The target is Activator of Hsp90 ATPase homologue 1/2-like C-terminal domain-containing protein, from Micrococcales.

Target sequence: MTTNETRDITITRILNAPVQTLWNLWTDPAAVTQWWGPEDYTSPSARIDLREGGAYLFAMQAPAEQGGLVSYTGGSYAKIAPMERLEFTQNLTDAEGVLLPEEALPEGFSQNVYTIVEFRDVNGLTELTITEKGWTRSLMSVFSYAGMHQSLDKVAALLDQVRAA

Starting minibinder: VNEFFRLFRRTNARYLARRFRDRDRDRDDILEFFAEVFKDVDDDSEDFRDERRDFLEEALELFDEE

Backbone model:
């Protein structure tokens, strides 16, 4: 078996909403705070400068019963194709968006992960594809994959609530 | 000490346990999922093996508790 130093992580979901709705969930800071983070986490803040080269900074907070640690993900947009595609870097940062130094990262955590989010219309619904490129083949890549599924479950739940109303 | 890693591991273990219980699956299904998830990870260090074991044990413990 040939091994790679890195791997790409890809998730595809069909979500029960038009592309405009999914686009807003990724590009409106108020919307991001409704779903960012794994299942039991909350998102206390999000900032987005939606332009090529613009910065973003999303916070997630662990449950209070687990100490309430706030963690930040930030980076910059490389490509913005409205309602079709976002490309951006992902990094673990401090509250000001400064990348954490290597000694502060979990073992196997990858900085500067290049992320591609694609929005495709499928009969009035959205096929959402998220690709994260450059993860080391590590336990953290497994946790990132599972974490993305958990965040998308929150997105799906939000969309089901809206449609049911 | 990496608090982010430990908290993230705990959240993922809890999610896995709930997902399998909600789908009326058993412990053998969790073990198979674990084996599939880790089959391509290229890290054979003692620390990695310890972390993998701790994750599996936590997920199975949470599954048995619910």

All structures and binding changes described here were predicted by a computational model, not observed in experiments.

Design 1 introduced R10→H in helix 1, with V41→L and D43→E in the loop between helices 2 and 3. The starting binder could not be placed reliably, so the old residues had no assignable contacts. The modelled interface improved, and this became the parent. H10 met target Q66 and L41 lay against target S138 and L139, while E43 found no consistent partner. Leucine's longer reach may have helped anchor the loop, though no mutation was tested alone.

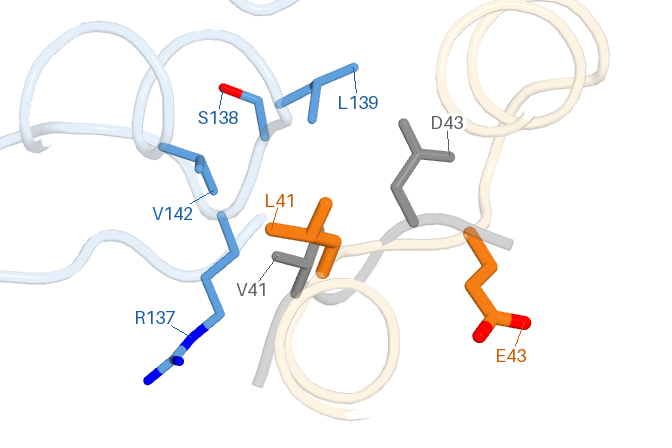
V41→L and D43→E beside target R137, S138, L139 and V142, with old side chains gray, new ones orange and target residues blue. The close-ups each come from a single predicted structure, whose polar contacts are dashed; a bond that most other predictions lack is treated as absent in the text.

Design 2 combined F5→Q, R18→Y and F55→Y. In the parent, F5 sat against target P106, L139, M140 and F143, R18 formed a salt bridge with target E39, and F55 in helix 3 touched target L139 and F143. The variant was far inferior by the score and had no dependable placement. Bringing polar groups to a hydrophobic patch while removing a charge pair could explain the loss.

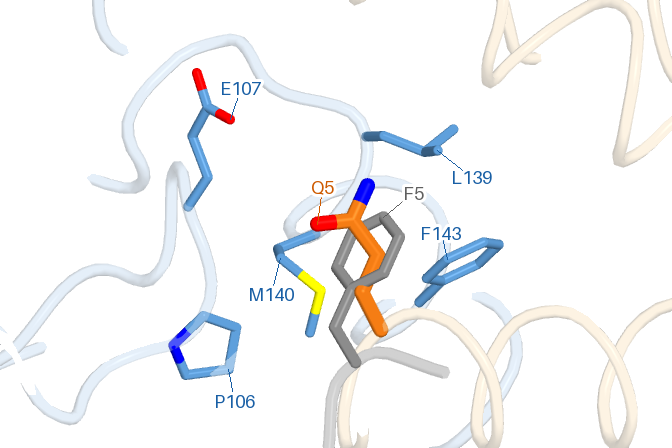
F5→Q with target P106, E107, L139, M140 and F143.

Design 3 made only T11→K, at a helix 1 residue resting against target P38 and Y41. It was predicted to bind more weakly, and its position on the target became uncertain. A long, charged lysine probably fitted poorly where compact threonine had sat, even with acidic target residues nearby.

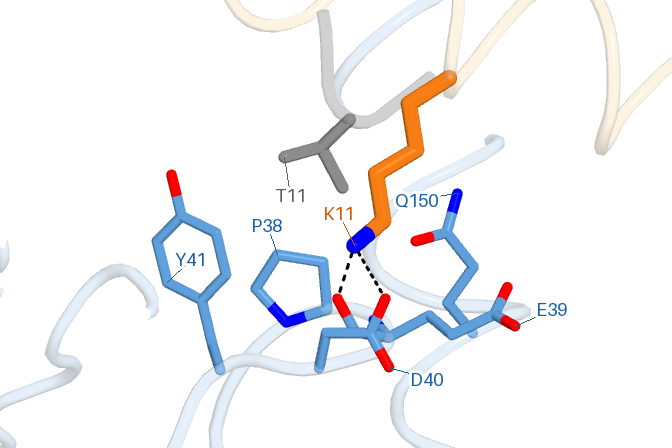
T11→K near target P38, E39, D40, Y41 and Q150.

Design 4 carried Y15→L, L41→P and D42→V. Y15 had touched target Q150 and hydrogen-bonded to target D153. In the binder loop, L41 had contacted target S138 and L139, and D42 had made a backbone-to-backbone hydrogen bond with target R137. The modelled interface deteriorated sharply, leaving no reliable arrangement. Leucine could not replace the tyrosine hydroxyl, and proline next to a branched valine may have bent the loop away from its backbone partner.

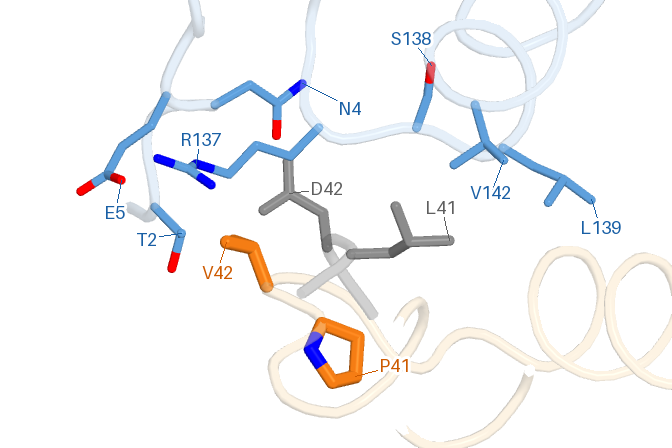
L41→P and D42→V overlaid on the parent complex, near target E5, R137, S138, L139 and V142.

Design 5 tried E3→P, F4→S and D47→E. E3 had leaned on target L69, F4 had nestled among target M60, S71, L92, P106, F109 and M140, and D47 in helix 3 had lain near the like-charged target E107. Predicted binding was much weaker, and the model could not settle on a complex. Serine would have left the hydrophobic site around F4 largely empty, a plausible cause, although proline may also have disturbed the start of helix 1.

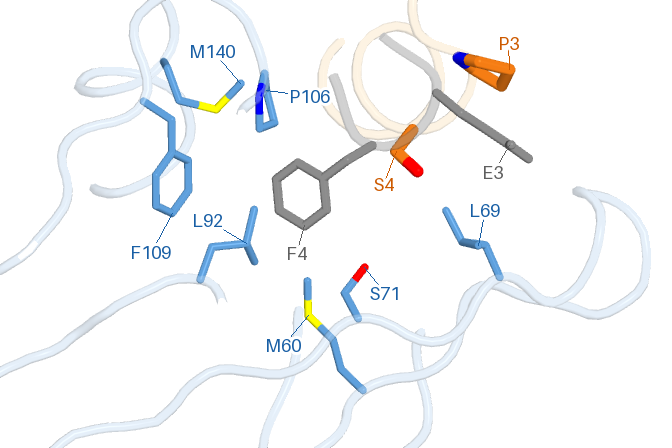
F4→S and E3→P among target M60, L69, S71, L92, P106, F109 and M140.

In design 6, F4→L changed that same ring, V37→T changed a helix 2 residue touching target V142, and L41→A shortened the side chain beside target S138 and L139. The score was essentially unchanged, and the parent was kept. L4 reached only target S71, L92 and P106, while T37 and A41 made no lasting contacts. Binder F38 now met target L139 and V142, and binder F48 also reached target L139, perhaps compensating. Neither the ring at 4 nor the leucine at 41 appeared indispensable here.

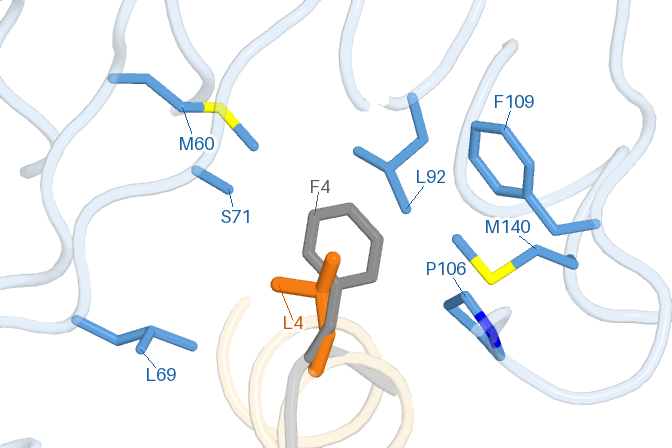
F4→L with target M60, S71, L92, P106, F109 and M140.

Design 7 paired F4→L with R9→Y and N12→D. Alongside F4 in its hydrophobic site, R9 and N12 had both touched target F143, and N12 had hydrogen-bonded to target Q150. This combination was markedly inferior by the score, with no trustworthy binding position. Since L4 had been tolerated in design 6, suspicion fell on the other two mutations. Aspartate in particular would have put a charge beside an aromatic ring and removed a hydrogen-bond donor.

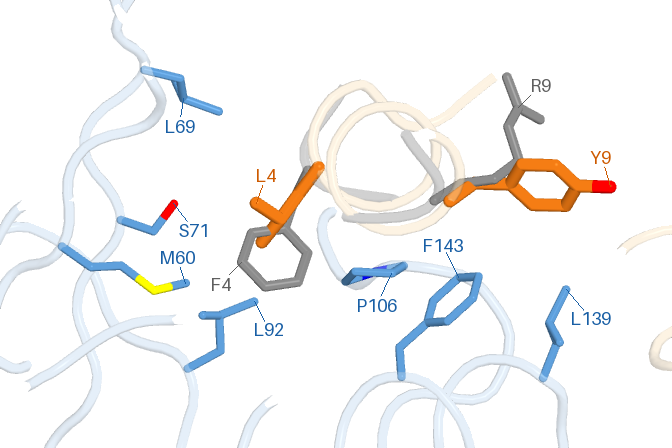
F4→L and R9→Y near target M60, L92, P106, L139 and F143.

Design 8 brought together N2→F, Y15→H and V37→A. N2, just before helix 1, had touched target P106 and hydrogen-bonded to the backbone of target A104. Y15 had engaged target Q150 and D153, and V37 had touched target V142. The modelled interface deteriorated badly and no longer had a well-defined geometry. Phenylalanine's side chain could not hydrogen-bond, and histidine and alanine may have been too short for their partners, but the effects could not be separated.

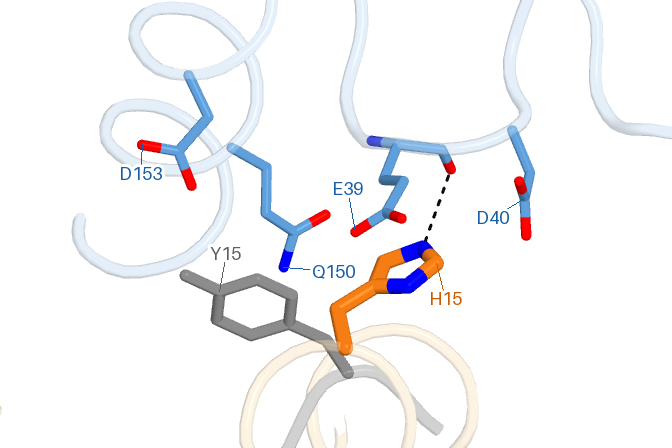
Y15→H beside target E39, D40, Q150 and D153.

Design 9 tested L7→F alone, where the helix 1 leucine had rested on target L69. The binder was predicted to bind far more weakly and could not be positioned with confidence. Both side chains are hydrophobic, so shape was the likely problem: a rigid ring may have crowded the target loop carrying L69.

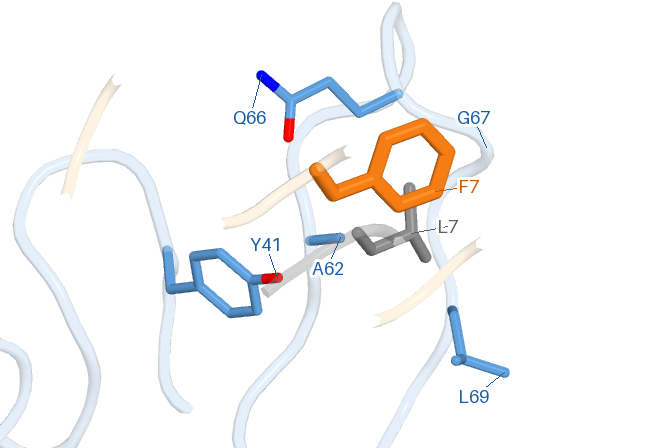
L7→F with target Y41, A62, Q66, G67 and L69.

Design 10 changed helix 1 with F8→W, N12→T and R14→K. F8 had contacted target P38, Y41, M60, M140 and F143. N12 had touched target F143 and hydrogen-bonded to target Q150, and R14 had paired with target D40. The modelled interface improved greatly, and all three mutations passed into the new parent. W8 lay against target F109, M140, F143 and S144, T12 still touched target F143 without the hydrogen bond, and K14 preserved the salt bridge. Binder D42 and R52 also gained contacts with target R137 and L139, respectively. The larger indole may have filled the hydrophobic site better, although its share of the gain was not isolated.

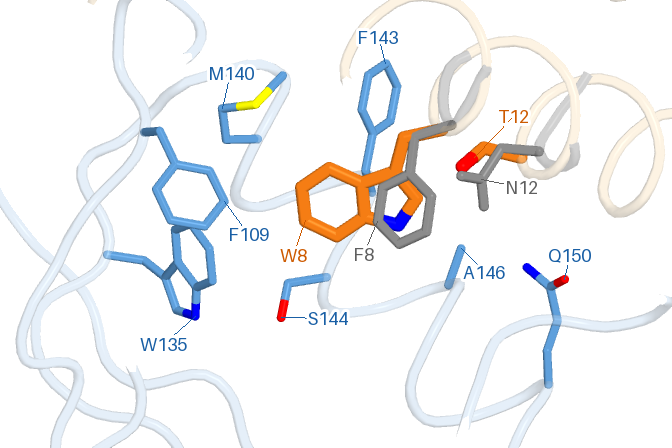
F8→W and N12→T among target F109, W135, M140, F143, S144, A146 and Q150.

Design 11 made the single mutation V37→H at the helix 2 contact with target V142. Against the new parent, it was far inferior by the score. H37 held no consistent contact, and although binder F38 reached target V142, binder D42 lost its packing against target R137. Because the valine-sized threonine had been tolerated in design 6, histidine's bulk seemed a likelier cause than polarity alone.

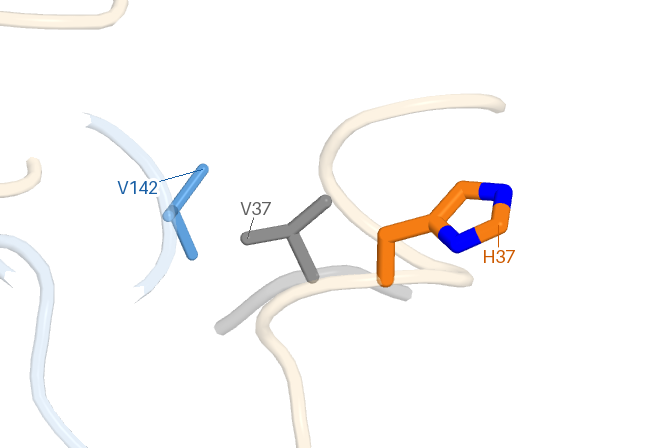
V37→H opposite target V142.

Design 12 combined D44→W in the loop with F48→N and F55→E in helix 3. D44 had had no regular partner, F48 had touched target E107, and F55 had covered target L139, V142 and F143. Much weaker binding was predicted. None of the new side chains engaged the target consistently, and the binder shifted, with F4 leaving target L92 and F5 leaving target M140. Exchanging two aromatic rings for polar groups probably removed support beside the target's hydrophobic helix.

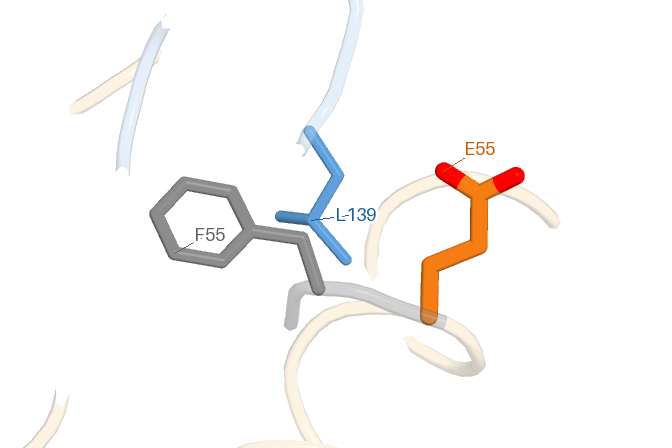
F55→E near target L139, with the parent binder superimposed on the variant.

Design 13 probed the ring over target L139, V142 and F143 with F55→L alone. The modelled interface deteriorated severely. L55 retained only target L139, and the binder again shifted, with F4 losing target L92 and F5 losing target F143. Hydrophobicity by itself was apparently insufficient. Together with the tyrosine and glutamate variants, this suggested that position 55 needed a broad, wholly nonpolar ring.

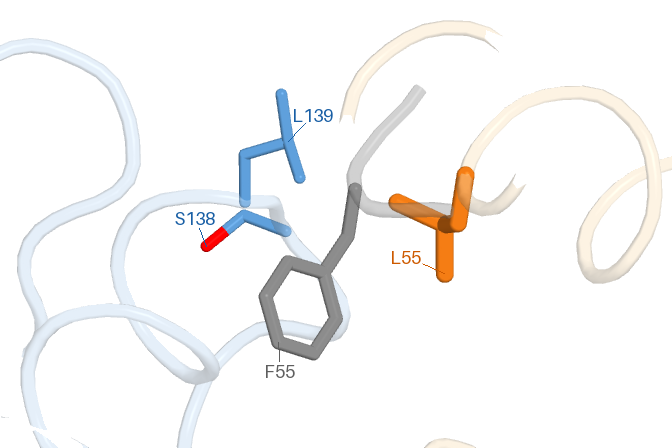
F55→L near target S138 and L139, with the parent binder superimposed on the variant.

Design 14 contained Y15→R, F38→Y and E43→D. In this parent, Y15 lay against target A146 and Q150, F38 in helix 2 grazed target L139, and E43 touched target S138 and hydrogen-bonded to the backbone of target L139. The variant was predicted to bind much more weakly, and its placement was unresolved. Aspartate may have been too short for that hydrogen bond, and arginine lacked tyrosine's ring. All three replacements of Y15 had now accompanied large losses, though always alongside other mutations.

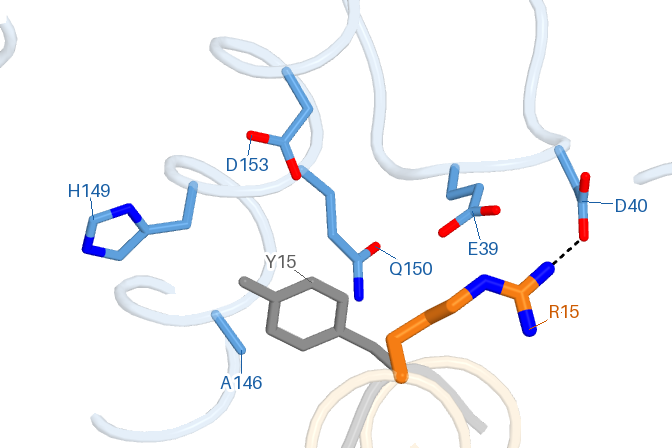
Y15→R with target E39, D40, A146, H149, Q150 and D153.

Design 15 used F4→L, R9→S and R18→L. F4 had contacted target M60, S71 and L92, R9 had touched target F143, and R18 had been paired with target E39. The result was inferior by the score. L4 met target L92 and P106 and S9 still reached target F143, but L18 had no stable partner. Given the earlier tolerance of L4, the missing salt bridge was a reasonable, unconfirmed explanation.

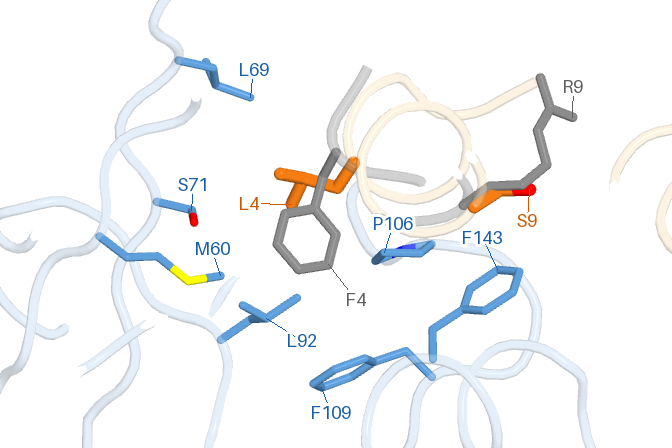
F4→L and R9→S near target M60, S71, L92, P106 and F143.

Design 16 made only E3→W, at the residue leaning on target L69 from the start of helix 1. The modelled interface deteriorated. W3 touched the same leucine and nothing more. Binder V1 gained target A104 and L105, but binder N2 lost its hydrogen bond to the target A104 backbone and binder F4 lost target M60. The bulky indole may have nudged the end of the helix out of place.

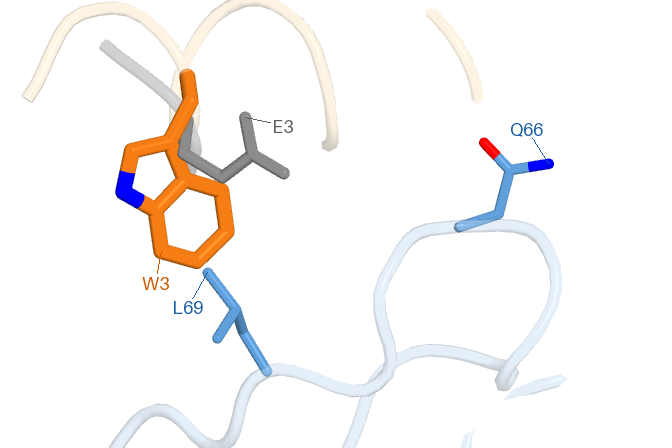
E3→W beside target Q66 and L69.

Design 17 introduced E51→N in helix 3, where the glutamate had only brushed target L139. It was predicted to bind more tightly and became the parent. N51 lightly touched target E107 and L139. Binder F4, F5 and L7 gained target M140, L139 and Q66, respectively, while binder W8 lost target F109. Removing a negative charge near target E107 may have eased repulsion and let helix 1 settle.

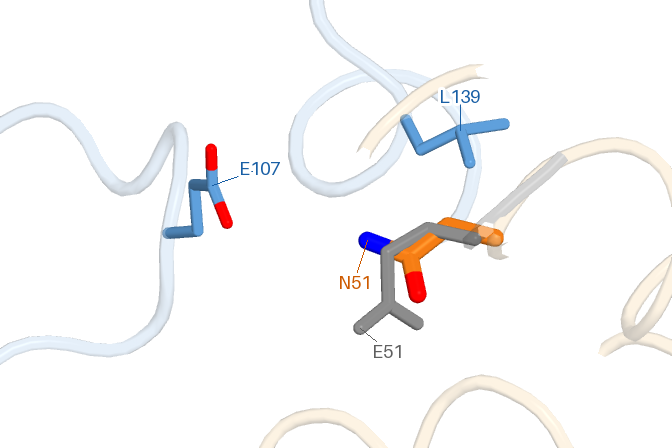
E51→N with target E107 and L139.

Design 18 tested R52→K at the neighboring helix 3 position, which made glancing contact with target L139. The score stayed about level, so the parent was retained. K52 skimmed the same leucine, suggesting that either long, positive side chain suited this peripheral site.

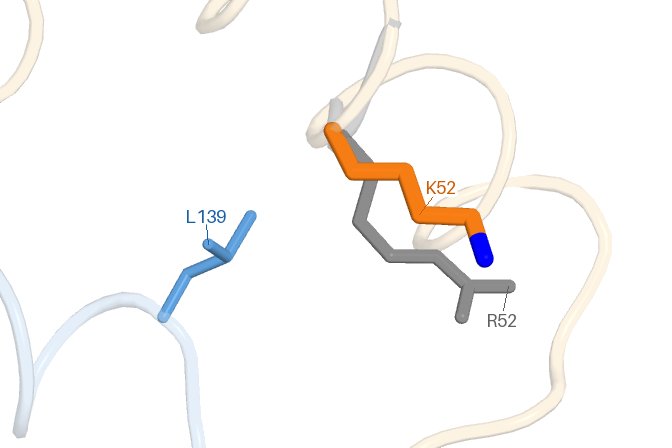
R52→K near target L139.

Design 17 was the best overall, carrying F8→W, R10→H, N12→T, R14→K, V41→L, D43→E and E51→N. It was far superior to the start by the score, and its interface was predicted with confidence.

Final minibinder: VNEFFRLWRHTTAKYLARRFRDRDRDRDDILEFFAEVFKDLDEDSEDFRDNRRDFLEEALELFDEE

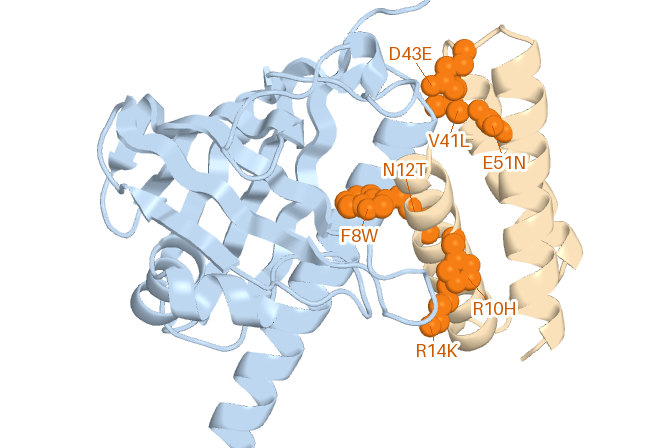
The final complex, with the target pale blue, the binder pale orange and side chains that differ from the start as orange spheres.

The predictions favored an aromatic core on binder helix 1: F4 among target M60, L92, P106 and F109, with F5 and W8 against target M140 and F143. Binder F55 supported this from helix 3 by covering target L139 and F143. Leucine could sometimes stand in at position 4, but was strongly disfavored at 55. Around the core, the model preferred modest side chains, with binder L7 against target L69, T11 against target Y41, T12 against target F143 and A146, and V37 against target V142.

At the rim, the favored design kept positive binder residues at 14 and 18 for target D40 and E39, tyrosine at 15 beside target Q150, and binder D40 paired with target R7 and R137. Its loop held the backbone of target R137 and L139 through hydrogen bonds from binder D42 and E43. Most of these preferences rested on combined mutations or modelled contacts alone. Single mutations gave the clearest predicted guidance: keep the ring at binder position 55, prefer neutral asparagine to glutamate at 51 near target E107, and avoid bulkier side chains at 3, 7, 11 and 37.